A loop proline is the landmark of this site on a YbaB/EbfC DNA-binding family protein from Micromonosporaceae. The site also takes in a helical face rich in alanine and arginine, a second loop and the C-terminal tail.

Target: MWSDEAALDAAARRLDDWEAGFADRAQRARSLAARMRKLTGTAQSPDRSITATVDSSGRLLDLRLDESTRQHSAAQTARQVLATTRAAHADLLRQVTDATRDTLGDDPAGQAVIDAYRPGPGGTGA

Starting antibody Fv: VH: QVQLQQSGPELVRPGVSVKISCKGSGYNFSDYDLHWVKQSHAESLEWIGVIIPYHDFLNYNQKFKDKATMTVDISSSTAYLELARLTSEDSAIYYCARADDDIFGLQYWGQGTLVTVSS VL: DIVMTQTPKFLLVSAGDKVTITCKASQSINIYLTWYQQKPGQSPKLLIYYSYIRYTGVPDRFTGSGYGTDFTFTISTVQAEDLAVYFCQQEQNWRYTFGGGTKVEIK

Computed backbone of the complex, before any changes:
């Protein structure tokens, strides 16, 4: 009978540890979501004449063009804006990846979060 | 569709110059960067430089500044690379390449031009 | 100019192995790094741009990461068709430089 009591006590303690682990993970996930909503990605064109900033939803927040861009064709400037905006999304992905790994480690839920922030395929590729 | 068609192989003697070409089609040639890249062997890519025809912009790798001259003829949509005072160290495959529409990486490459310098 | 130091120069691996290639920049290049694959007799093929992003049609076994000066390229489960030379390339200031290349052979 006392061996049954010790087994029940060990099982109860393991269950309490398991429940505490879920609560801790849930709180860390809420903290991550709050941090991620505040992140922005930013990038520059190769000659630094264009700077783009995007928010966590992928919306363009800021776009700065140096006066040197007036020497480019409109088409060239538009392409560089698109390329720079895509680089800003890549910077956002980097930050999300770092924050997710710091918060969730290698948990499969973390990978799903990271994958949700991947930009779509680049280029018009043939 | 975007294509970069390069001139054929060159077999030349040391000390002379060679001029190779890269014809762009399927896009507005003057609006895009065009890069030249040297490959001496399978594990060696060296960037020579970039030209942007509309802007008349040129950047050379310092190593090639006295060796290579990049020019364009917008009316024929053709870029040229001239290599001066050839030596055996200039024997290589030379590529032209262009970035894609919305990234800075080189997505479109010519087929390469083999330059062989022999005595 | 920014020097890109790529390691290792050569890998001999079995199909199914994980391949890891690194590039180190002599100064920060932020995320502005591209990875290329060049199969024998072919022009280079763009695989990964801005350190992290696969180009259209590139299989998901190819991944990249890194920021600043230290960058990593990985093939999670190498296949026979992955026999190639791999290059990193930085693109700051319209002054591109390539790493020294890594030859990957499959035994």
């Amino acid at each position: 009978m006392w061996s049954d009591e010790a087994a029940l006590d060990a099982a109860a303690r393991r269950l309490d540890d398991w429940e505490a682990g879920f609560a801790d993970r849930a709180q860390r996930a809420r903290s991550l979501a709050a941090r991620m909503r505040k992140l922005t990605g930013t990038a520059q064109s190769p000659d630094r004449s264009i700077t783009a900033t995007v928010d966590s939803s992928g919306r363009l927040l800021d776009l700065r063009l140096d006066e040197s861009t007036r020497q480019h064709s409109a088409a060239q400037t538009a392409r560089q804006v698109l390329a720079t905006t895509r680089a800003a999304h890549a910077d956002l992905l980097r930050q999300v990846t770092d924050a997710t790994r710091d918060t969730l480690g290698d948990d499969p839920a973390g990978q799903a979060v990271i994958d949700a922030y991947r930009p779509g395929p680049g280029g018009t590729g043939a | 569709q975007v294509q970069l068609q390069q001139s054929g192989p060159e077999l030349v003697r040391p000390g002379v110059s060679v001029k190779i070409s890269c014809k762009g089609s399927g896009y507005n040639f003057s609006d895009y960067d065009l890069h030249w890249v040297k490959q001496s062997h399978a594990e060696s890519l060296e960037w020579i430089g970039v030209i942007i025809p509309y802007h008349d912009f040129l950047n050379y790798n310092q190593k090639f500044k006295d060796k290579a001259t990049m020019t364009v003829d917008i009316s024929s949509s053709t870029a040229y690379l001239e290599l001066a005072r050839l030596t055996s160290e200039d024997s290589a495959i030379y590529y032209c390449a262009r970035a894609d529409d919305d990234i800075f990486g080189l997505q479109y490459w010519g087929q390469g031009t083999l330059v062989t310098v022999s005595s | 100019d920014i020097v890109m130091t790529q390691t290792p120069k050569f890998l001999l691996v079995s199909a199914g192995d994980k391949v890891t290639i690194t590039c180190k920049a002599s100064q920060s290049i932020n995320i502005y790094l591209t990875w290329y694959q060049q199969k024998p007799g072919q022009s280079p093929k763009l695989l990964i741009y801005y350190s992290y992003i696969r180009y259209t049609g590139v299989p998901d076994r190819f991944t990249g990461s890194g920021y600043g000066t230290d960058f990593t390229f990985t093939i999670s489960t190498v296949q026979a068709e992955d026999l190639a030379v791999y290059f990193c390339q930085q693109e700051q200031n319209w002054r591109y430089t390539f790493g020294g290349g890594t030859k990957v052979e499959i035994k």

H: and L: mark the binder's heavy and light chains, each numbered sequentially, and unprefixed residues are the target's. All structures and binding effects here are computed, with none checked at the bench.

If we introduce H:Tyr32Phe in CDR-H1 and L:Trp94Tyr in CDR-L3, the prediction is tighter binding than at the start. H:Phe32 still rests against Arg79 without the hydroxyl. L:Tyr94 keeps the contacts with Pro46 and Asp47 and adds a backbone-to-backbone hydrogen bond to Pro46, so the smaller ring may let the loops settle together. Neither swap can take sole credit, and both go into the current lead.

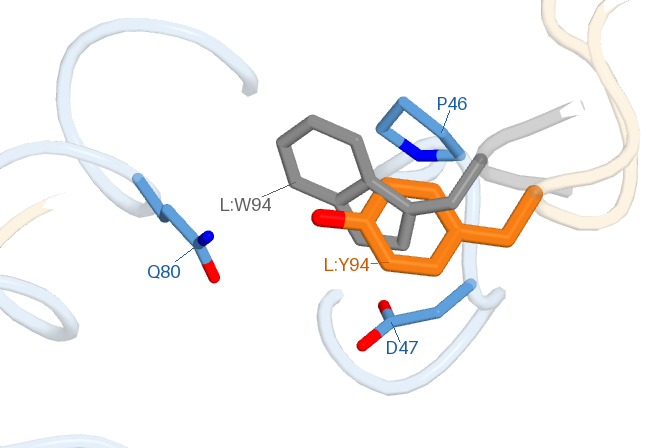
L:Trp94Tyr, with the old side chain gray, the new one orange, and target residues Pro46, Asp47 and Gln80 blue. The close-ups each come from a single predicted structure, whose polar contacts are dashed; a bond that most other predictions lack is treated as absent in the text.

For H:Asp102Glu in CDR-H3, the computed result is a gain in binding over the current lead. Both acids form a salt bridge with Arg86 and hydrogen-bond to the Gly123 backbone. Glutamate adds a bond from its own backbone to Arg86 and lies against Gly123 and Thr124. The extra methylene probably gives the same charge a more comfortable reach. This swap is kept.

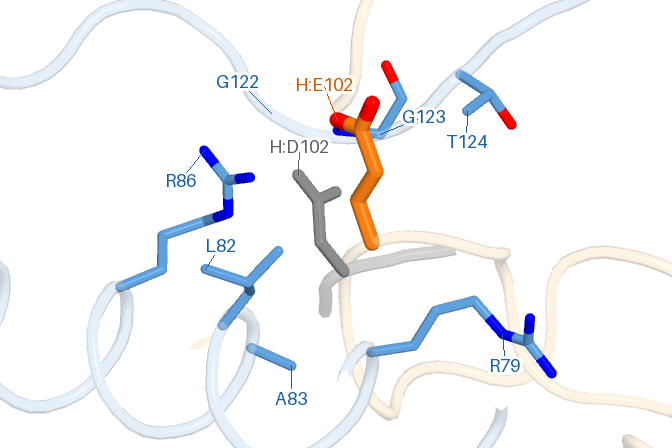
H:Asp102Glu with target residues including Arg86, Gly123 and Thr124.

Modeled next are H:Phe57Glu, L:Tyr32Gly and L:Tyr52Phe, which together appear to enhance binding. In CDR-H2, H:Glu57 touches Gln71 as the ring did. In CDR-L1, L:Gly32 gives up contact with Ala43 and a bond to the Gln44 backbone. In CDR-L2, L:Phe52 loses a hydrogen bond to the Ala90 backbone but extends its packing from Ala90 and Leu93 to Arg94. This mutant cannot separate their contributions, and all three join the current lead.

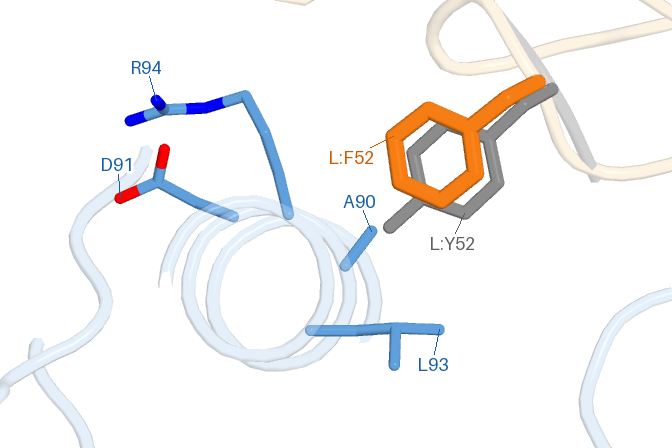
L:Tyr52Phe beside target Ala90, Asp91, Leu93 and Arg94.

Judged against the current lead, the mutant with H:Ser30Lys and L:Phe52Tyr has a looser predicted hold. The CDR-H1 position only grazes Gln76 as either serine or lysine. L:Tyr52 keeps the ring's packing and recovers the bond to the Ala90 backbone, so these contacts do not explain the loss. An added hydrogen bond evidently need not be a net benefit.

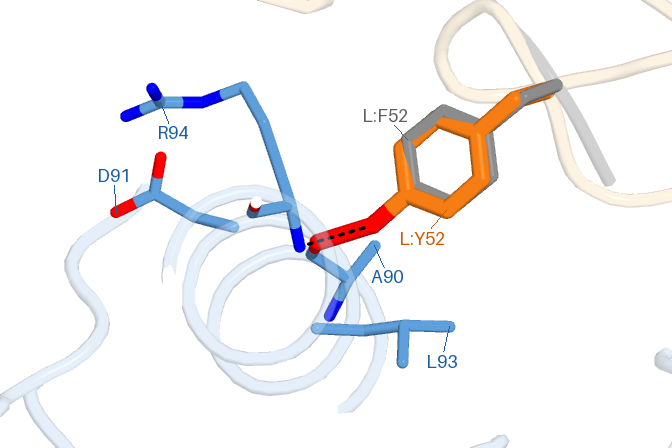
L:Phe52Tyr with target Ala90, Asp91, Leu93 and Arg94.

Predicted affinity after H:Ala99Leu with L:Phe52Tyr stands below that of the current lead. In CDR-H3, the larger leucine just brushes Gln80, where alanine has no stable contact. L:Tyr52 again bonds to Ala90 but now leaves Arg94. The tyrosine is the shared suspect in these two mutants, though neither isolates it.

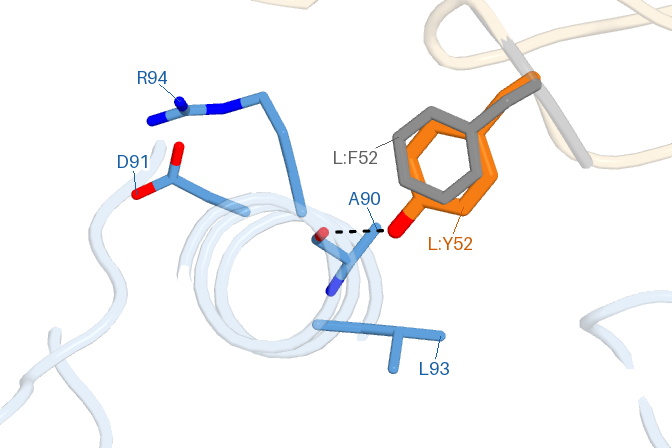
L:Phe52Tyr near target Ala90, Asp91, Leu93 and Arg94.

If we introduce L:Phe52Leu, we can expect roughly steady binding. Leucine covers Ala90, Leu93 and Arg94 just as phenylalanine does, which suggests that this helical patch needs a nonpolar partner but not necessarily a ring. The current lead keeps phenylalanine.

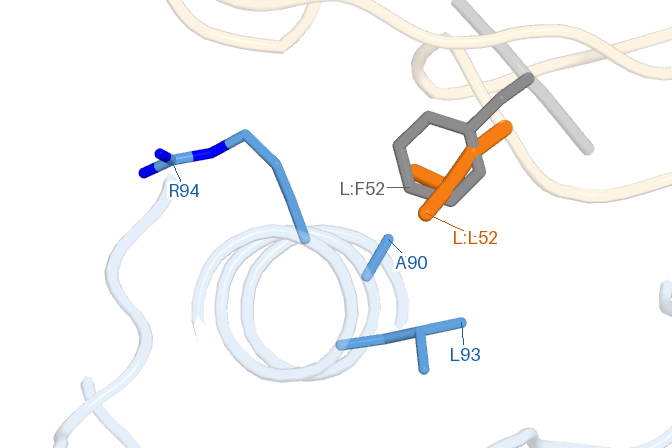
L:Phe52Leu beside target Ala90, Leu93 and Arg94.

Examined alone, L:Phe52Tyr gives a computed loss in binding relative to the current lead. Here tyrosine retains only Arg94, losing Ala90 and Leu93, and H:Glu102 loses contacts with Arg86. The hydroxyl is the only chemical difference. Stripping water from it beside a nonpolar patch probably costs more than a hydrogen bond repays, which would also fit the two paired mutants.

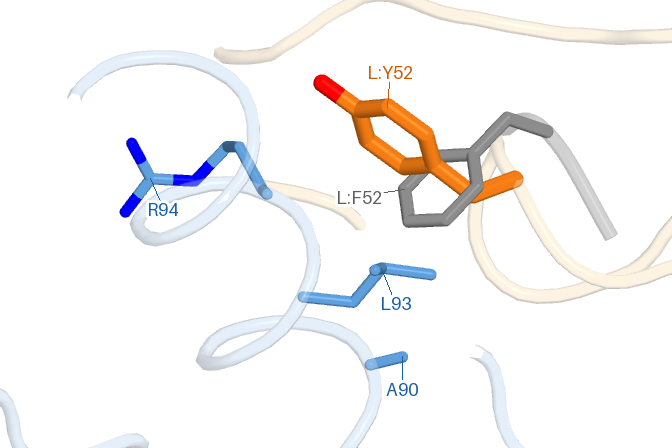
L:Phe52Tyr with target Ala90, Leu93 and Arg94.

What is modeled now is H:Asp31His, H:His55Trp and H:Phe104His, one swap per heavy-chain CDR, and the set appears to impair binding severely. In the current lead, H:Asp31 bonds to Ser73 and Arg79, H:His55 touches Gln71, and H:Phe104 nestles among Ser45, Pro46, Gln80 and Ala83. The mutant cannot be placed reliably on the target, so its contacts are unknown. A more polar ring between loop and helix is a plausible problem, but any of the swaps could be responsible.

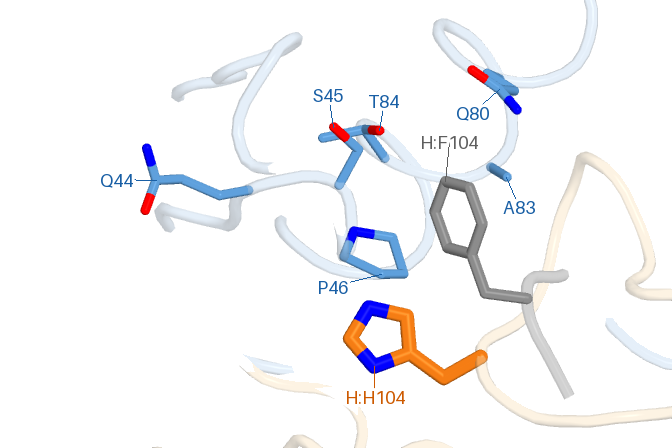
H:Phe104His, overlaid on the earlier design's pose, with target residues including Ser45, Pro46, Gln80 and Ala83.

Compared with the current lead, L:Ile31Val in CDR-L1 is predicted to grip the target more loosely. Isoleucine lies against Ala90 and Asp91, whereas valine meets Arg94 instead. Removing one carbon seems to spoil the fit against the helix, and a new salt bridge from H:Asp31 to Arg79 does not make up for it.

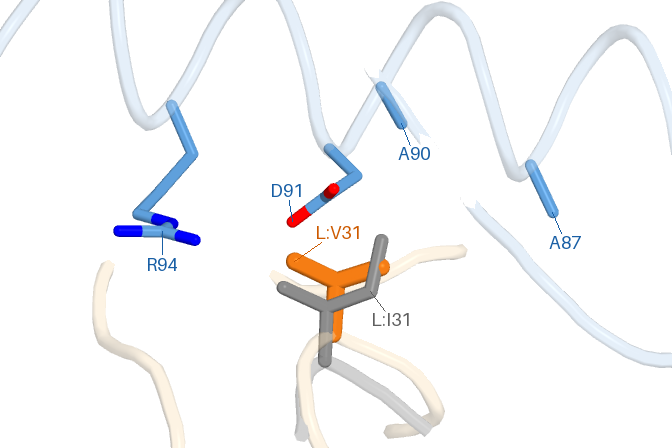
L:Ile31Val beside target Ala87, Ala90, Asp91 and Arg94.

Computed affinity after H:Ser30Lys plus L:Ile31Val falls below that of the current lead. Valine again trades Ala90 and Asp91 for Arg94, while the lysine merely skims Ser73 and Gln76. Extra light-chain contacts with the tail at Gly122 and Gly125 bring no rescue. Given its behavior alone, valine is the likelier cause.

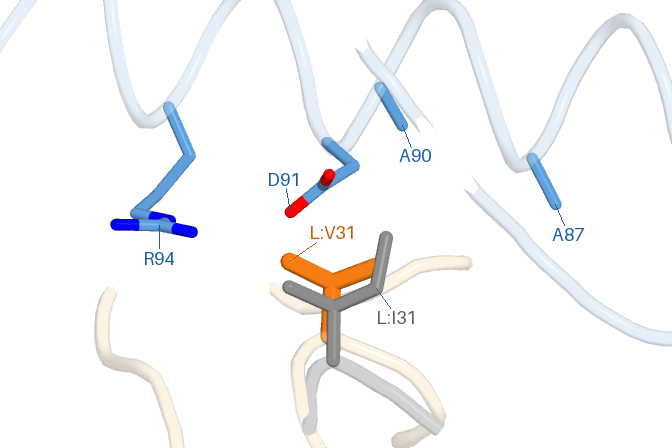
L:Ile31Val with target Ala87, Ala90, Asp91 and Arg94.

If we introduce H:Asp33Glu and L:Ile31Leu, the model shows looser binding. Leucine preserves the Ala90 and Asp91 contacts. In CDR-H1, the longer acid exchanges hydrogen bonds to His72 and Gln76 for a salt bridge with Arg79, and other heavy-chain contacts with Gln71, His72 and Ser73 disappear. That points to a disturbed polar network, although leucine's different shape cannot be ruled out.

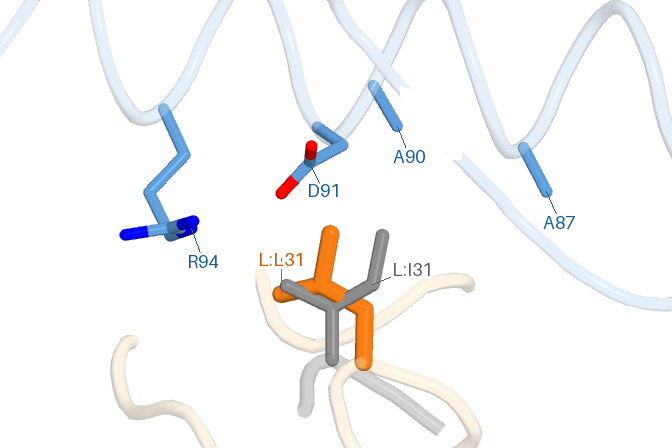
L:Ile31Leu near target Ala87, Ala90, Asp91 and Arg94.

For L:Tyr96Phe in CDR-L3, the binding prediction is parity with the current lead. Either ring makes only glancing contact with Pro46, so the hydroxyl seems to contribute little. The swap is not adopted.

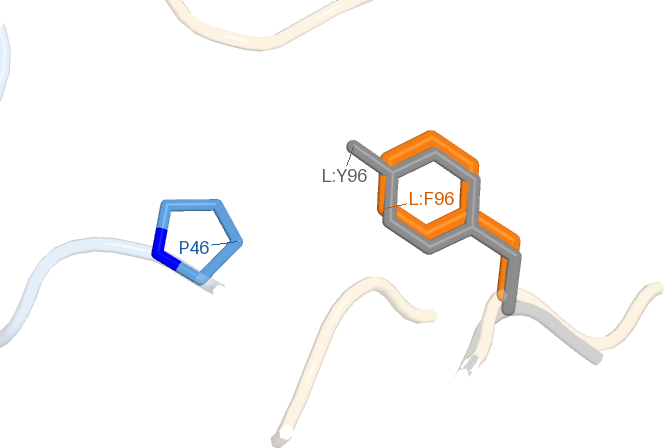
L:Tyr96Phe with target Pro46.

Modeling H:Ser30Leu suggests that it leaves binding essentially unaffected. Leucine, like serine, hardly reaches Gln76, so the added nonpolar surface probably finds nothing to bury itself against. Serine stays.

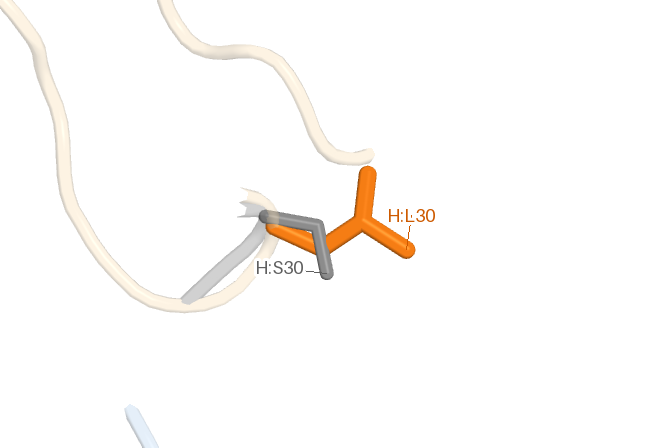
H:Ser30Leu, with no target residue close enough to draw.

Against the current lead, the predicted hold of H:Tyr54Phe is neither firmer nor looser. Both versions of this CDR-H2 ring rest on His72 and Ser73, implying that the ring supplies the contact and the hydroxyl is optional. Tyrosine stays.

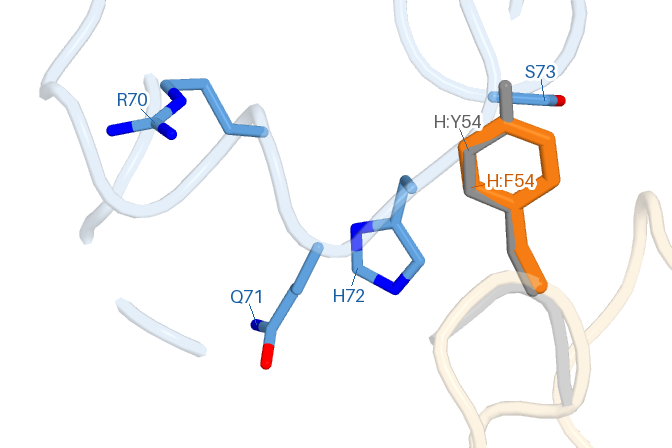
H:Tyr54Phe beside target Arg70, Gln71, His72 and Ser73.

Expected affinity after H:Asp31Ser in CDR-H1 stands below that of the current lead. The bond from the binder's backbone to Arg79 survives, but the hydrogen bond to Ser73 goes, as does the H:Glu102 backbone bond to Arg86. A shorter, uncharged side chain apparently cannot stand in for the carboxylate.

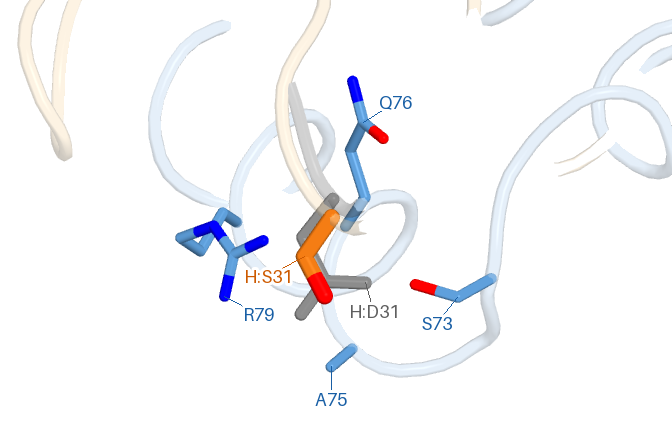
H:Asp31Ser with target Ser73, Ala75, Gln76 and Arg79.

The best design overall is the third mutant, predicted to bind far better than the start. It carries H:Tyr32Phe, H:Phe57Glu, H:Asp102Glu, L:Tyr32Gly, L:Tyr52Phe and L:Trp94Tyr.

Final design: VH: QVQLQQSGPELVRPGVSVKISCKGSGYNFSDFDLHWVKQSHAESLEWIGVIIPYHDELNYNQKFKDKATMTVDISSSTAYLELARLTSEDSAIYYCARADDEIFGLQYWGQGTLVTVSS VL: DIVMTQTPKFLLVSAGDKVTITCKASQSINIGLTWYQQKPGQSPKLLIYYSFIRYTGVPDRFTGSGYGTDFTFTISTVQAEDLAVYFCQQEQNYRYTFGGGTKVEIK

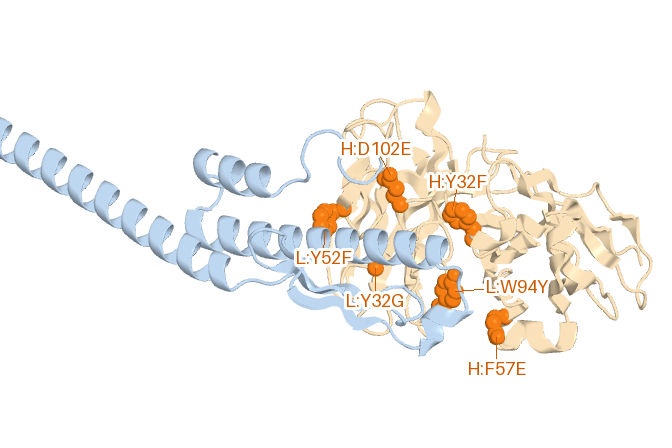
The whole final complex, with the target pale blue, the binder pale orange and side chains that differ from the start as orange spheres.

So what does this target want? Along the helix from Ala90 to Arg94, the predictions favor well-fitted nonpolar side chains: phenylalanine or leucine at L:52, and isoleucine at L:31. At Arg86 they favor glutamate over aspartate at H:102, though the final model shows packing and a backbone hydrogen bond there without the earlier salt bridge. Around His72, Ser73 and Gln76 they favor hydrogen-bonding aspartates at H:31 and, less certainly, H:33, with either tyrosine or phenylalanine at H:54. The Pro46 loop is covered by the rings of H:Phe104 and L:Tyr94, both reasonable to keep, although neither position is varied alone.

The predictions argue against tyrosine at L:52, valine at L:31 and serine at H:31, and most strongly against combining H:Asp31His, H:His55Trp and H:Phe104His. They show no reward for the swaps tried at H:30 and L:96, which sit on the fringe of the interface.